# Antibody contacts on a TfoX N-terminal domain

The target is a TfoX N-terminal domain-containing protein. Its site spans strands and loops that mix methionines and tyrosines with charged side chains.

Target sequence: MATSKEGKDFILEQTSLLDCVTARPMMGEYLLYNDGLLFGGIYDERLLVKIVPENEKYNMEEVIPYKGAKPMYHLEETWNRELVRDIILDTCKGLPINTKK

Starting antibody Fv: VH: EVQLVESGAEVKKPGSSVKVSCKASGYTYDVDIAHWVRQAPGQGLEWMGGINVNEGSTYYAQKFQGRVTITADESTSTAYMELSSLRSEDTAVYYCARTRPKEGYSTLVWGQGTTVTVSS VL: QSALTQPASVSGSLGQSVTISCTGTSSDIGRSNSVSWYQQHPGKAPNLMIYEDIRASGVSNRFSGSKSGNTASLTISGLQAEDEADYYCSSYLSFLDLVFGGGTKLTVL

The predicted pose of the binder on its target:
Amino acid sequence: MATSKEGKDFILEQTSLLDCVTARPMMGEYLLYNDGLLFGGIYDERLLVKIVPENEKYNMEEVIPYKGAKPMYHLEETWNRELVRDIILDTCKGLPINTKK
Amino acid sequence: EVQLVESGAEVKKPGSSVKVSCKASGYTYDVDIAHWVRQAPGQGLEWMGGINVNEGSTYYAQKFQGRVTITADESTSTAYMELSSLRSEDTAVYYCARTRPKEGYSTLVWGQGTTVTVSS
Amino acid sequence: QSALTQPASVSGSLGQSVTISCTGTSSDIGRSNSVSWYQQHPGKAPNLMIYEDIRASGVSNRFSGSKSGNTASLTISGLQAEDEADYYCSSYLSFLDLVFGGGTKLTVL
């Protein structure tokens, strides 16, 4: 399964309370960055974020984004832009500073 | 810019294993996906599996499930493919193919290929 | 895994155009953002020519890619002798799950 350009555009609209969210196409899906920090992706039309202690409080469902992958959290309530912003910011707090190049 | 160097040619006996390496130089991207693709003489390209070098997650073609193991060393930007229980039909050129971030992560740059010959 | 379907061979005369098709077993080619075309000369590794409808750096504008429904197409205009090679399409069925077409041998007459 894959993510359409339309699905990616819709998800990006739901992140609009953040100024620096970008998407990069990746093997039929999309990787998501906040100010250059990879925090998640769009897999099979679903907004997924990396699991960190800081975002456990949101009680999101764990899903496997593709066969063999580590679990991620499914952010289901995409219509709630304030929640989307808060989850992305908390997810980024729990990630190491990205120094891989 | 990115250069991939595979390990040298191998001659193997049936029933043995082979491990091929693929070292990337100049790779500075935050996402590094390596695929292994083989090509038997006169045949087409056959995908064997892939690995996310950064996270270690793997996915294998069903045909090779149980015989192929793909691993990586992120610190050296090296991917490995090991194929066990070799047969004569495993004689092929084994390519590594890795993501090209400039053109998007869906496209590939290819190594020079490693010839593996399986004979008695 | 399903392979993408390509004709086994195509031919054309110098200066003419040819089109190589690549058909998926599902609608995923039509919705994919990852269809690519690779050229392979004998004894050499494949080389990227086209990603979706975009030419890779250094590739002649004689090469173009397009798709309609479940079929992607590579068109080569102004055929030259060096265009004689094998051509493979590829796509992803899902993340990491890479699939190739069976390959098409192009003969330049």

All structures and binding effects here are computed, and none is measured. Residues are numbered sequentially along each chain, without an antibody numbering scheme. Each candidate is made from, and compared with, the current lead, initially the starting design.

## The heavy-chain loops and their neighbors

What do heavy-chain T28→E and T58→Q do?

Result: The candidate ranks about level with the current lead, which stays. In CDR-H1, heavy-chain T28 rests against target K101, while glutamate finds no steady partner despite its complementary charge. Heavy-chain position 58 only grazes the target either way, and heavy-chain S57 loses its hydrogen bond to target Y66. These contacts seem to matter little.

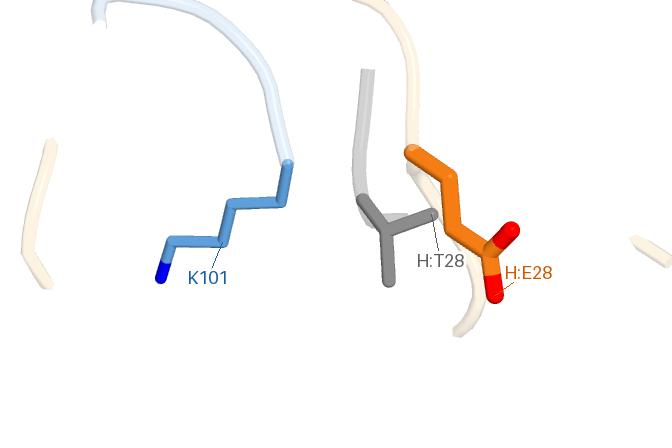
Heavy-chain T28→E is shown near target K101, with the old side chain gray, the new one orange and the target blue. Each close-up shows one of several predicted models, with close polar atoms joined by dashes; the text counts only contacts that most of the models share.

How do heavy-chain Y59→R and S106→R fare?

Result: They are predicted to impair binding. In the current lead, heavy-chain Y59 lies against target K67, and heavy-chain S106 hydrogen-bonds to the backbone of target M27. The candidate has no reliable pose, but arginine could repel the lysine or crowd the methionine.

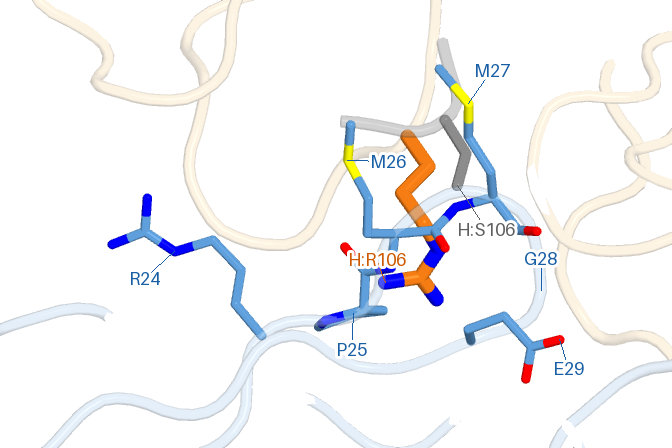
Heavy-chain S106→R is overlaid on the earlier pose beside target R24 through E29.

What follows from heavy-chain V31→L with light-chain Y92→M and L96→V?

Result: Predicted affinity decreases sharply. Heavy-chain V31 sits against target M26 and L31, light-chain Y92 against target M27, and light-chain L96 against target Y66. The replacements are all hydrophobic, so shape may be the problem, though the candidate cannot be placed with confidence.

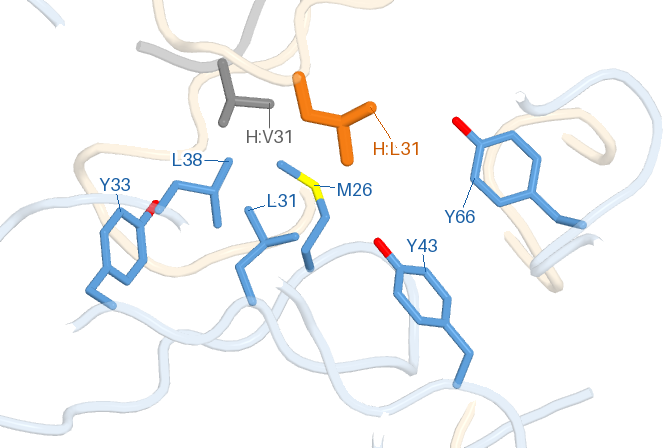
Heavy-chain V31→L appears with target M26, L31 and Y33.

What about heavy-chain D30→Y and V31→F with light-chain S34→R?

Result: This candidate scores far below the current lead. Heavy-chain D30 normally hydrogen-bonds to target Y33, while light-chain S34 just brushes target G28. Two adjacent aromatic rings may overfill the space at CDR-H1, but there is no dependable pose to confirm it.

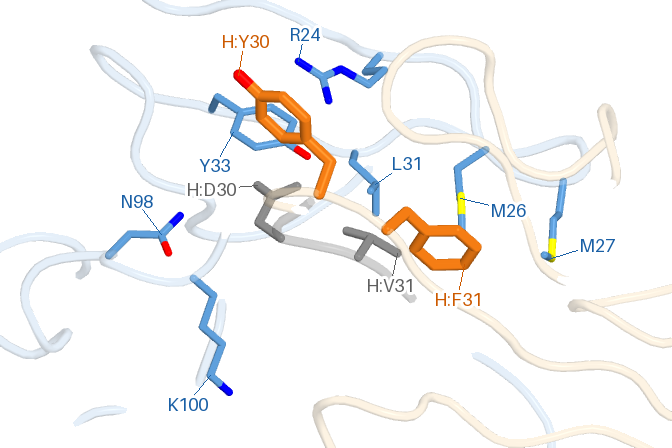
Heavy-chain D30→Y and V31→F are overlaid on the earlier pose near target M26, L31 and Y33.

## Around the target's methionine pair

How does binding respond to heavy-chain Y105→G and light-chain R31→E?

Result: By the model, the candidate is far more likely to bind, and it becomes the current lead. In CDR-H3, heavy-chain Y105 hydrogen-bonds to target R24 and packs against R24, M26 and L31, whereas glycine only skims target M26 and M27.

The pose shifts, however. Heavy-chain G104 gains a backbone-to-backbone hydrogen bond with target M27, a residue that loses its bond to heavy-chain S106 and its packing with heavy-chain I33. Heavy-chain N52 replaces S57 in bonding to target Y66, and light-chain L96 reaches target G68. A small, flexible glycine plausibly lets the loop settle differently. Light-chain position 31 has no steady contact before or after, but its charge reversal may also contribute.

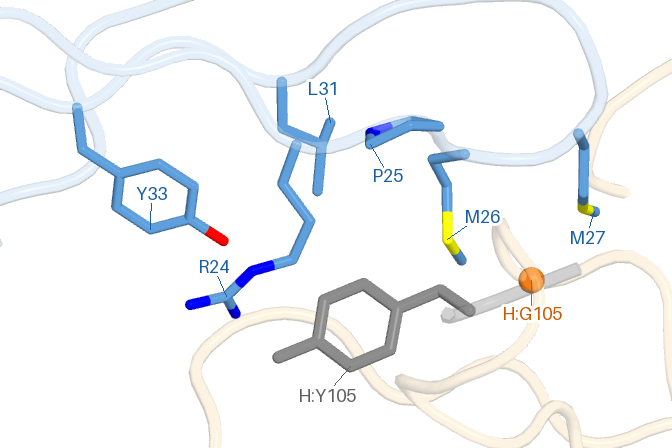
Heavy-chain Y105→G is shown with target R24, M26, M27 and L31.

Where do heavy-chain S106→G and light-chain Y92→F and F95→W place the design?

Result: It ranks higher, and all three mutations carry forward. In CDR-L3, light-chain W95 keeps phenylalanine's contacts with target M26, M27, E29, Y43 and Y66 and adds target L31. Light-chain F92 still meets target M27 without the hydroxyl, and heavy-chain position 106 remains marginal. Heavy-chain D30 gains packing against target Y33. The larger indole probably fills this hydrophobic patch better, although its effect is not isolated.

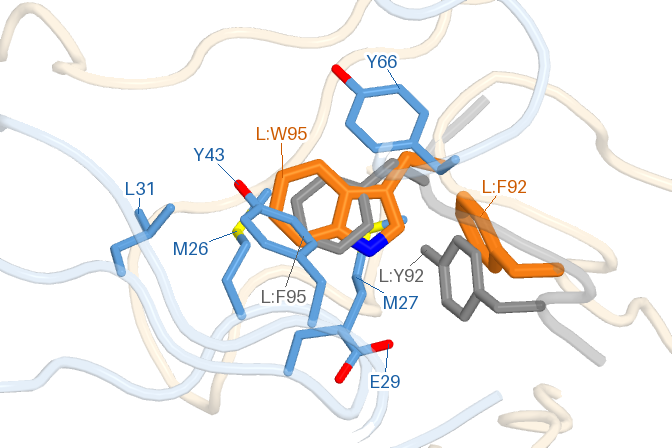
Light-chain F95→W and Y92→F appear with target M26, M27, L31, Y43 and Y66.

What happens with heavy-chain G105→Y and light-chain W95→F?

Result: Predicted affinity decreases. The smaller light-chain ring loses target L31, and the restored heavy-chain tyrosine merely brushes target M27, without recovering its bond to target R24. New packing between heavy-chain T99 and target M27 apparently does not compensate.

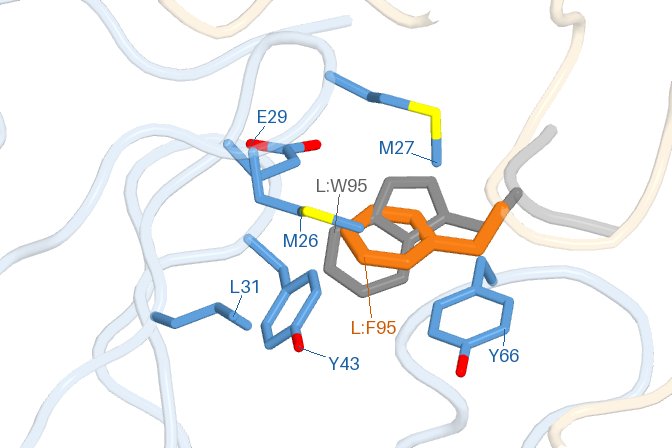
Light-chain W95→F is shown among target M26, M27, L31 and Y66.

How do heavy-chain G104→E and light-chain W95→I compare with the current lead?

Result: The pair scores below it. Glutamate gives up the backbone bond to target M27 and finds no lasting partner, while isoleucine falls short of target L31. Heavy-chain I33, T99 and L108 gain contacts with the target's methionine pair, but light-chain contacts with target M1 and G68 disappear. Either mutation could be responsible.

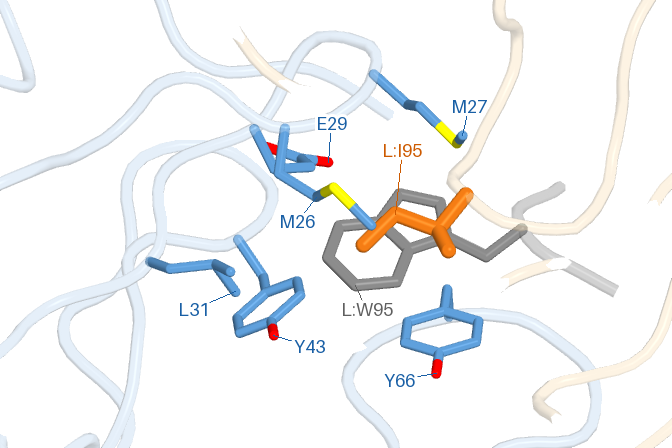
Light-chain W95→I appears with target M26, M27, L31 and Y43.

What is the effect of heavy-chain E55→Q, S57→Q and T99→W?

Result: The candidate ranks much lower. In the current lead, heavy-chain E55 lies against target K70 and bonds to it through its own backbone, heavy-chain S57 meets target A69, and heavy-chain T99 grazes target M26 and M27. With the new pose uncertain, lost charge attraction and crowding by tryptophan are only possible explanations.

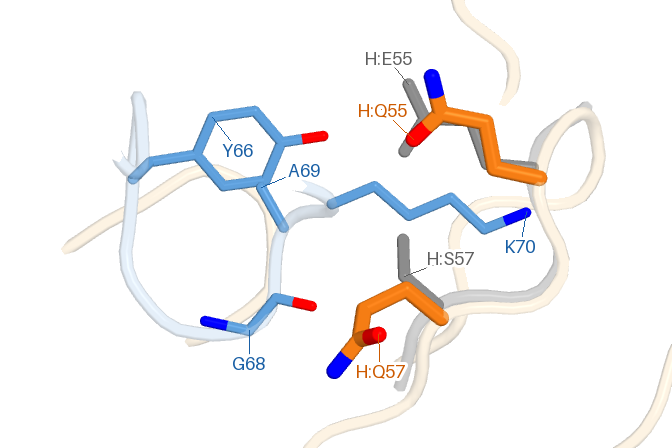
Heavy-chain E55→Q and S57→Q are overlaid on the earlier pose beside target Y66, G68, A69 and K70.

What comes of pairing heavy-chain G106→S with light-chain W95→I?

Result: The combination is predicted to impair binding. Isoleucine keeps target M27, Y43 and Y66 but loses M26, E29 and L31. Serine makes only glancing contact, and heavy-chain G104 loses its bond to target M27. Extra packing by heavy-chain I33 and T99 again seems a poor substitute for what is lost.

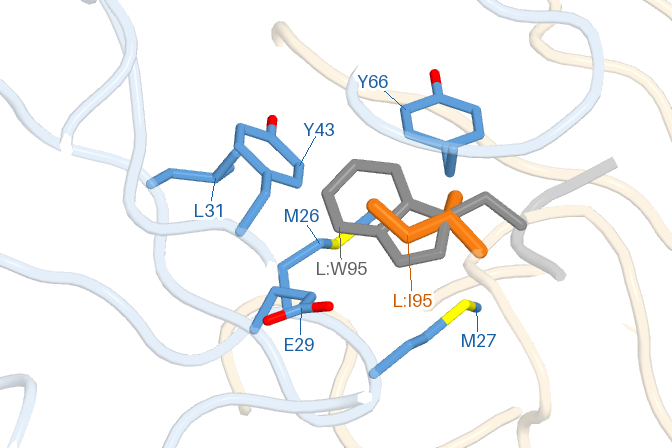
Light-chain W95→I is shown with target M26, E29, L31 and Y66.

## The rim and adjoining loops

How do heavy-chain Y59→E, P101→Q and G104→I perform?

Result: The model makes this candidate much less likely to bind. The original residues respectively pack against target K67 and bond through their backbones to target R24 and M27. No trustworthy pose emerges. Backbone bonds depend on loop shape, so replacing both proline and glycine may distort CDR-H3.

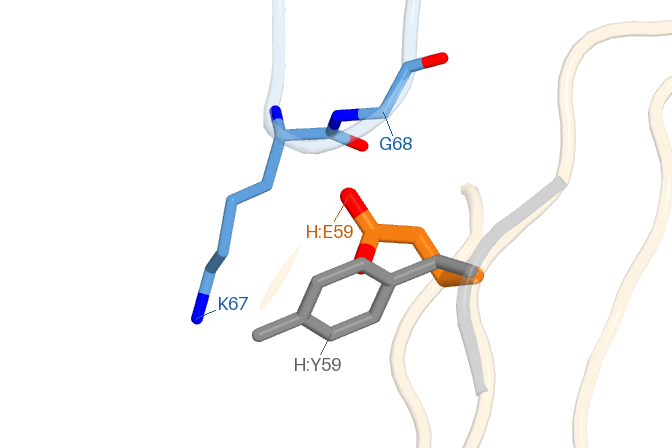
Heavy-chain Y59→E is overlaid on the earlier pose near target K67 and G68.

And if heavy-chain Y59→E comes with light-chain F92→M?

Result: Predicted affinity drops steeply. The mutations remove the aromatic rings lying against target K67 and M27, respectively, and the placement becomes uncertain. A flat ring may suit the lysine's hydrocarbon stem better than an opposite charge does, though the flexible methionine could equally account for the drop.

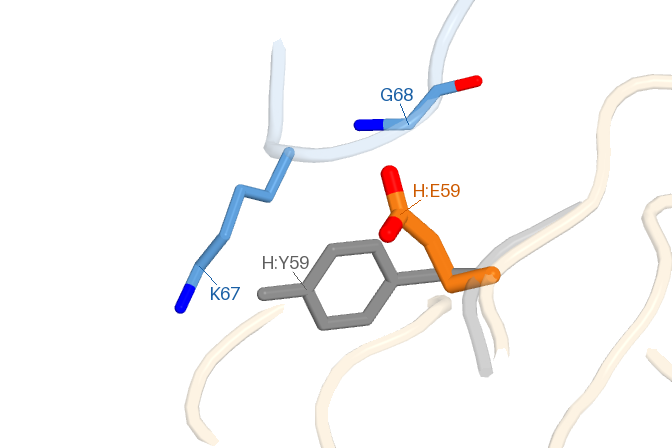
Target K67 and G68 are drawn with heavy-chain Y59→E, set onto the earlier pose.

What do heavy-chain T58→N and P101→D with light-chain S32→D bring?

Result: The design scores far below the current lead. Beforehand, heavy-chain T58 skims target G68, heavy-chain P101 bonds to target R24, and light-chain S32 rests on target M1. The new contacts cannot be resolved, but losing proline's rigidity or putting a charge beside methionine could be costly.

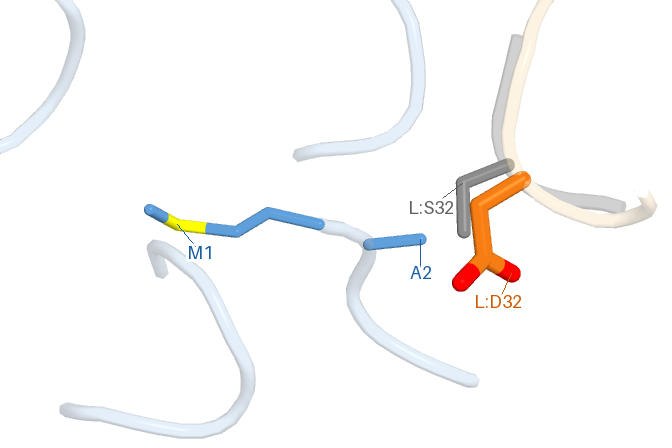
Light-chain S32→D is overlaid on the earlier pose beside target M1 and A2.

Where does a candidate with heavy-chain P101→F and G104→E and light-chain W95→I stand?

Result: It ranks far lower. In a shifted pose, phenylalanine trades proline's backbone bond for packing against target R24, M26 and L31. Glutamate loses the bond to target M27, isoleucine loses target M26 and L31, and heavy-chain D30 stops packing against target Y33. The added ring apparently cannot offset these losses.

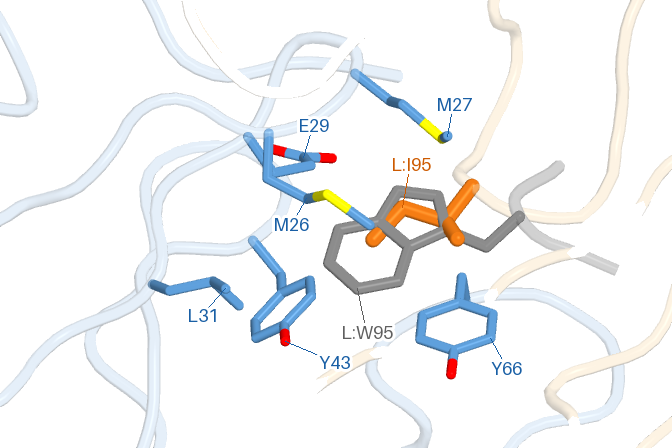
Light-chain W95→I appears among target M26, M27, E29 and L31.

How do heavy-chain T58→Q and light-chain S32→L affect the design?

Result: They are predicted to impair binding severely. The original residues graze target G68 and touch target M1, respectively, and the candidate has no convincing pose. Heavy-chain T58→Q also occurs in the earlier neutral pair, so suspicion falls on leucine's bulk, although the surrounding sequence differs.

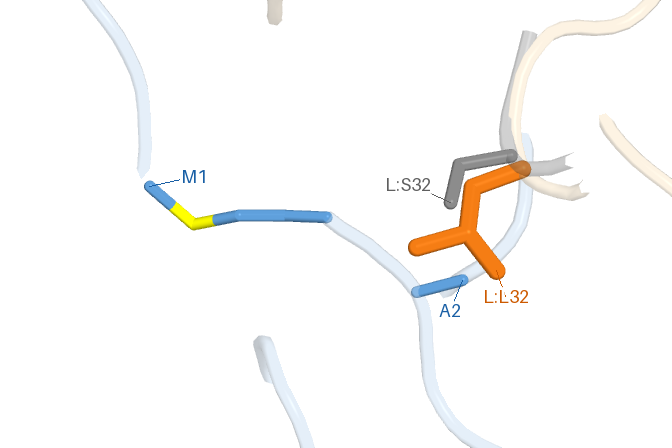
Light-chain S32→L is set onto the earlier pose near target M1 and A2.

What changes with light-chain S94→G and D97→I?

Result: Predicted affinity increases, and the candidate becomes the current lead. Aspartate hardly reaches target K67, whereas isoleucine packs against it, plausibly along its hydrocarbon stem. Glycine sheds slight contacts with target Y66 and K67 and may help CDR-L3 adjust. Light-chain S32 loses its packing with target M1, suggesting that this contact is dispensable.

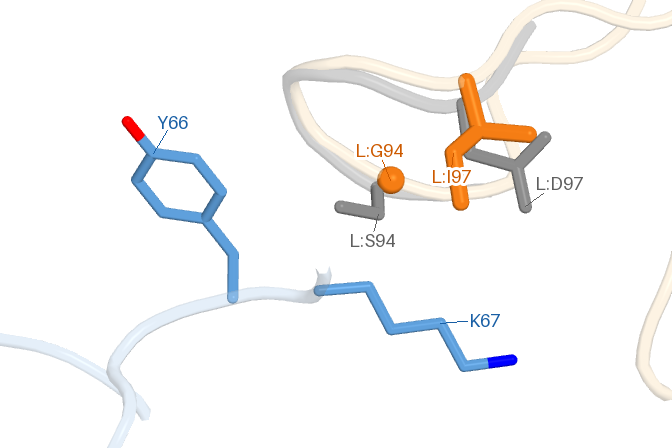
Light-chain S94→G and D97→I are shown with target Y66 and K67.

## The whole interface

This last candidate is the best overall and ranks far above the start, with a moderately confident predicted interface. It carries heavy-chain Y105→G and S106→G and light-chain R31→E, Y92→F, S94→G, F95→W and D97→I.

Final design: VH: EVQLVESGAEVKKPGSSVKVSCKASGYTYDVDIAHWVRQAPGQGLEWMGGINVNEGSTYYAQKFQGRVTITADESTSTAYMELSSLRSEDTAVYYCARTRPKEGGGTLVWGQGTTVTVSS VL: QSALTQPASVSGSLGQSVTISCTGTSSDIGESNSVSWYQQHPGKAPNLMIYEDIRASGVSNRFSGSKSGNTASLTISGLQAEDEADYYCSSFLGWLILVFGGGTKLTVL

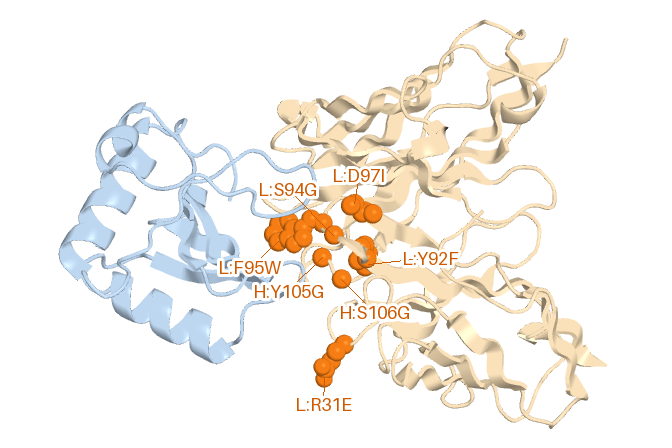
The final complex shows the target in pale blue and the antibody in pale orange, with side chains that differ from the start as orange spheres.

At the center, the predictions favor aromatic cover: light-chain W95 across target M26, M27, L31, Y43 and Y66, and light-chain F92 against target M27. They also favor glycines at heavy-chain 104 to 106, with G104 bonding to the backbone of target M27.

Around that center, the preferred design sets uncharged side chains, heavy-chain Y59 and light-chain I97, against target K67. Aliphatic heavy-chain V31 meets target M26 and L31, and light-chain L96 meets target Y66 and G68. Polar heavy-chain D30, N52 and E55 hydrogen-bond to target Y33, Y66 and K70, respectively, while heavy-chain framework E74 forms a salt bridge with target K100.

Because the mutations come in groups, the cautions are inferences. The predictions disfavor shrinking light-chain W95, removing the rings at heavy-chain 59 or light-chain 92, replacing heavy-chain P101 or G104, and adding bulk at heavy-chain 31, 99, 105 or 106 or light-chain 32.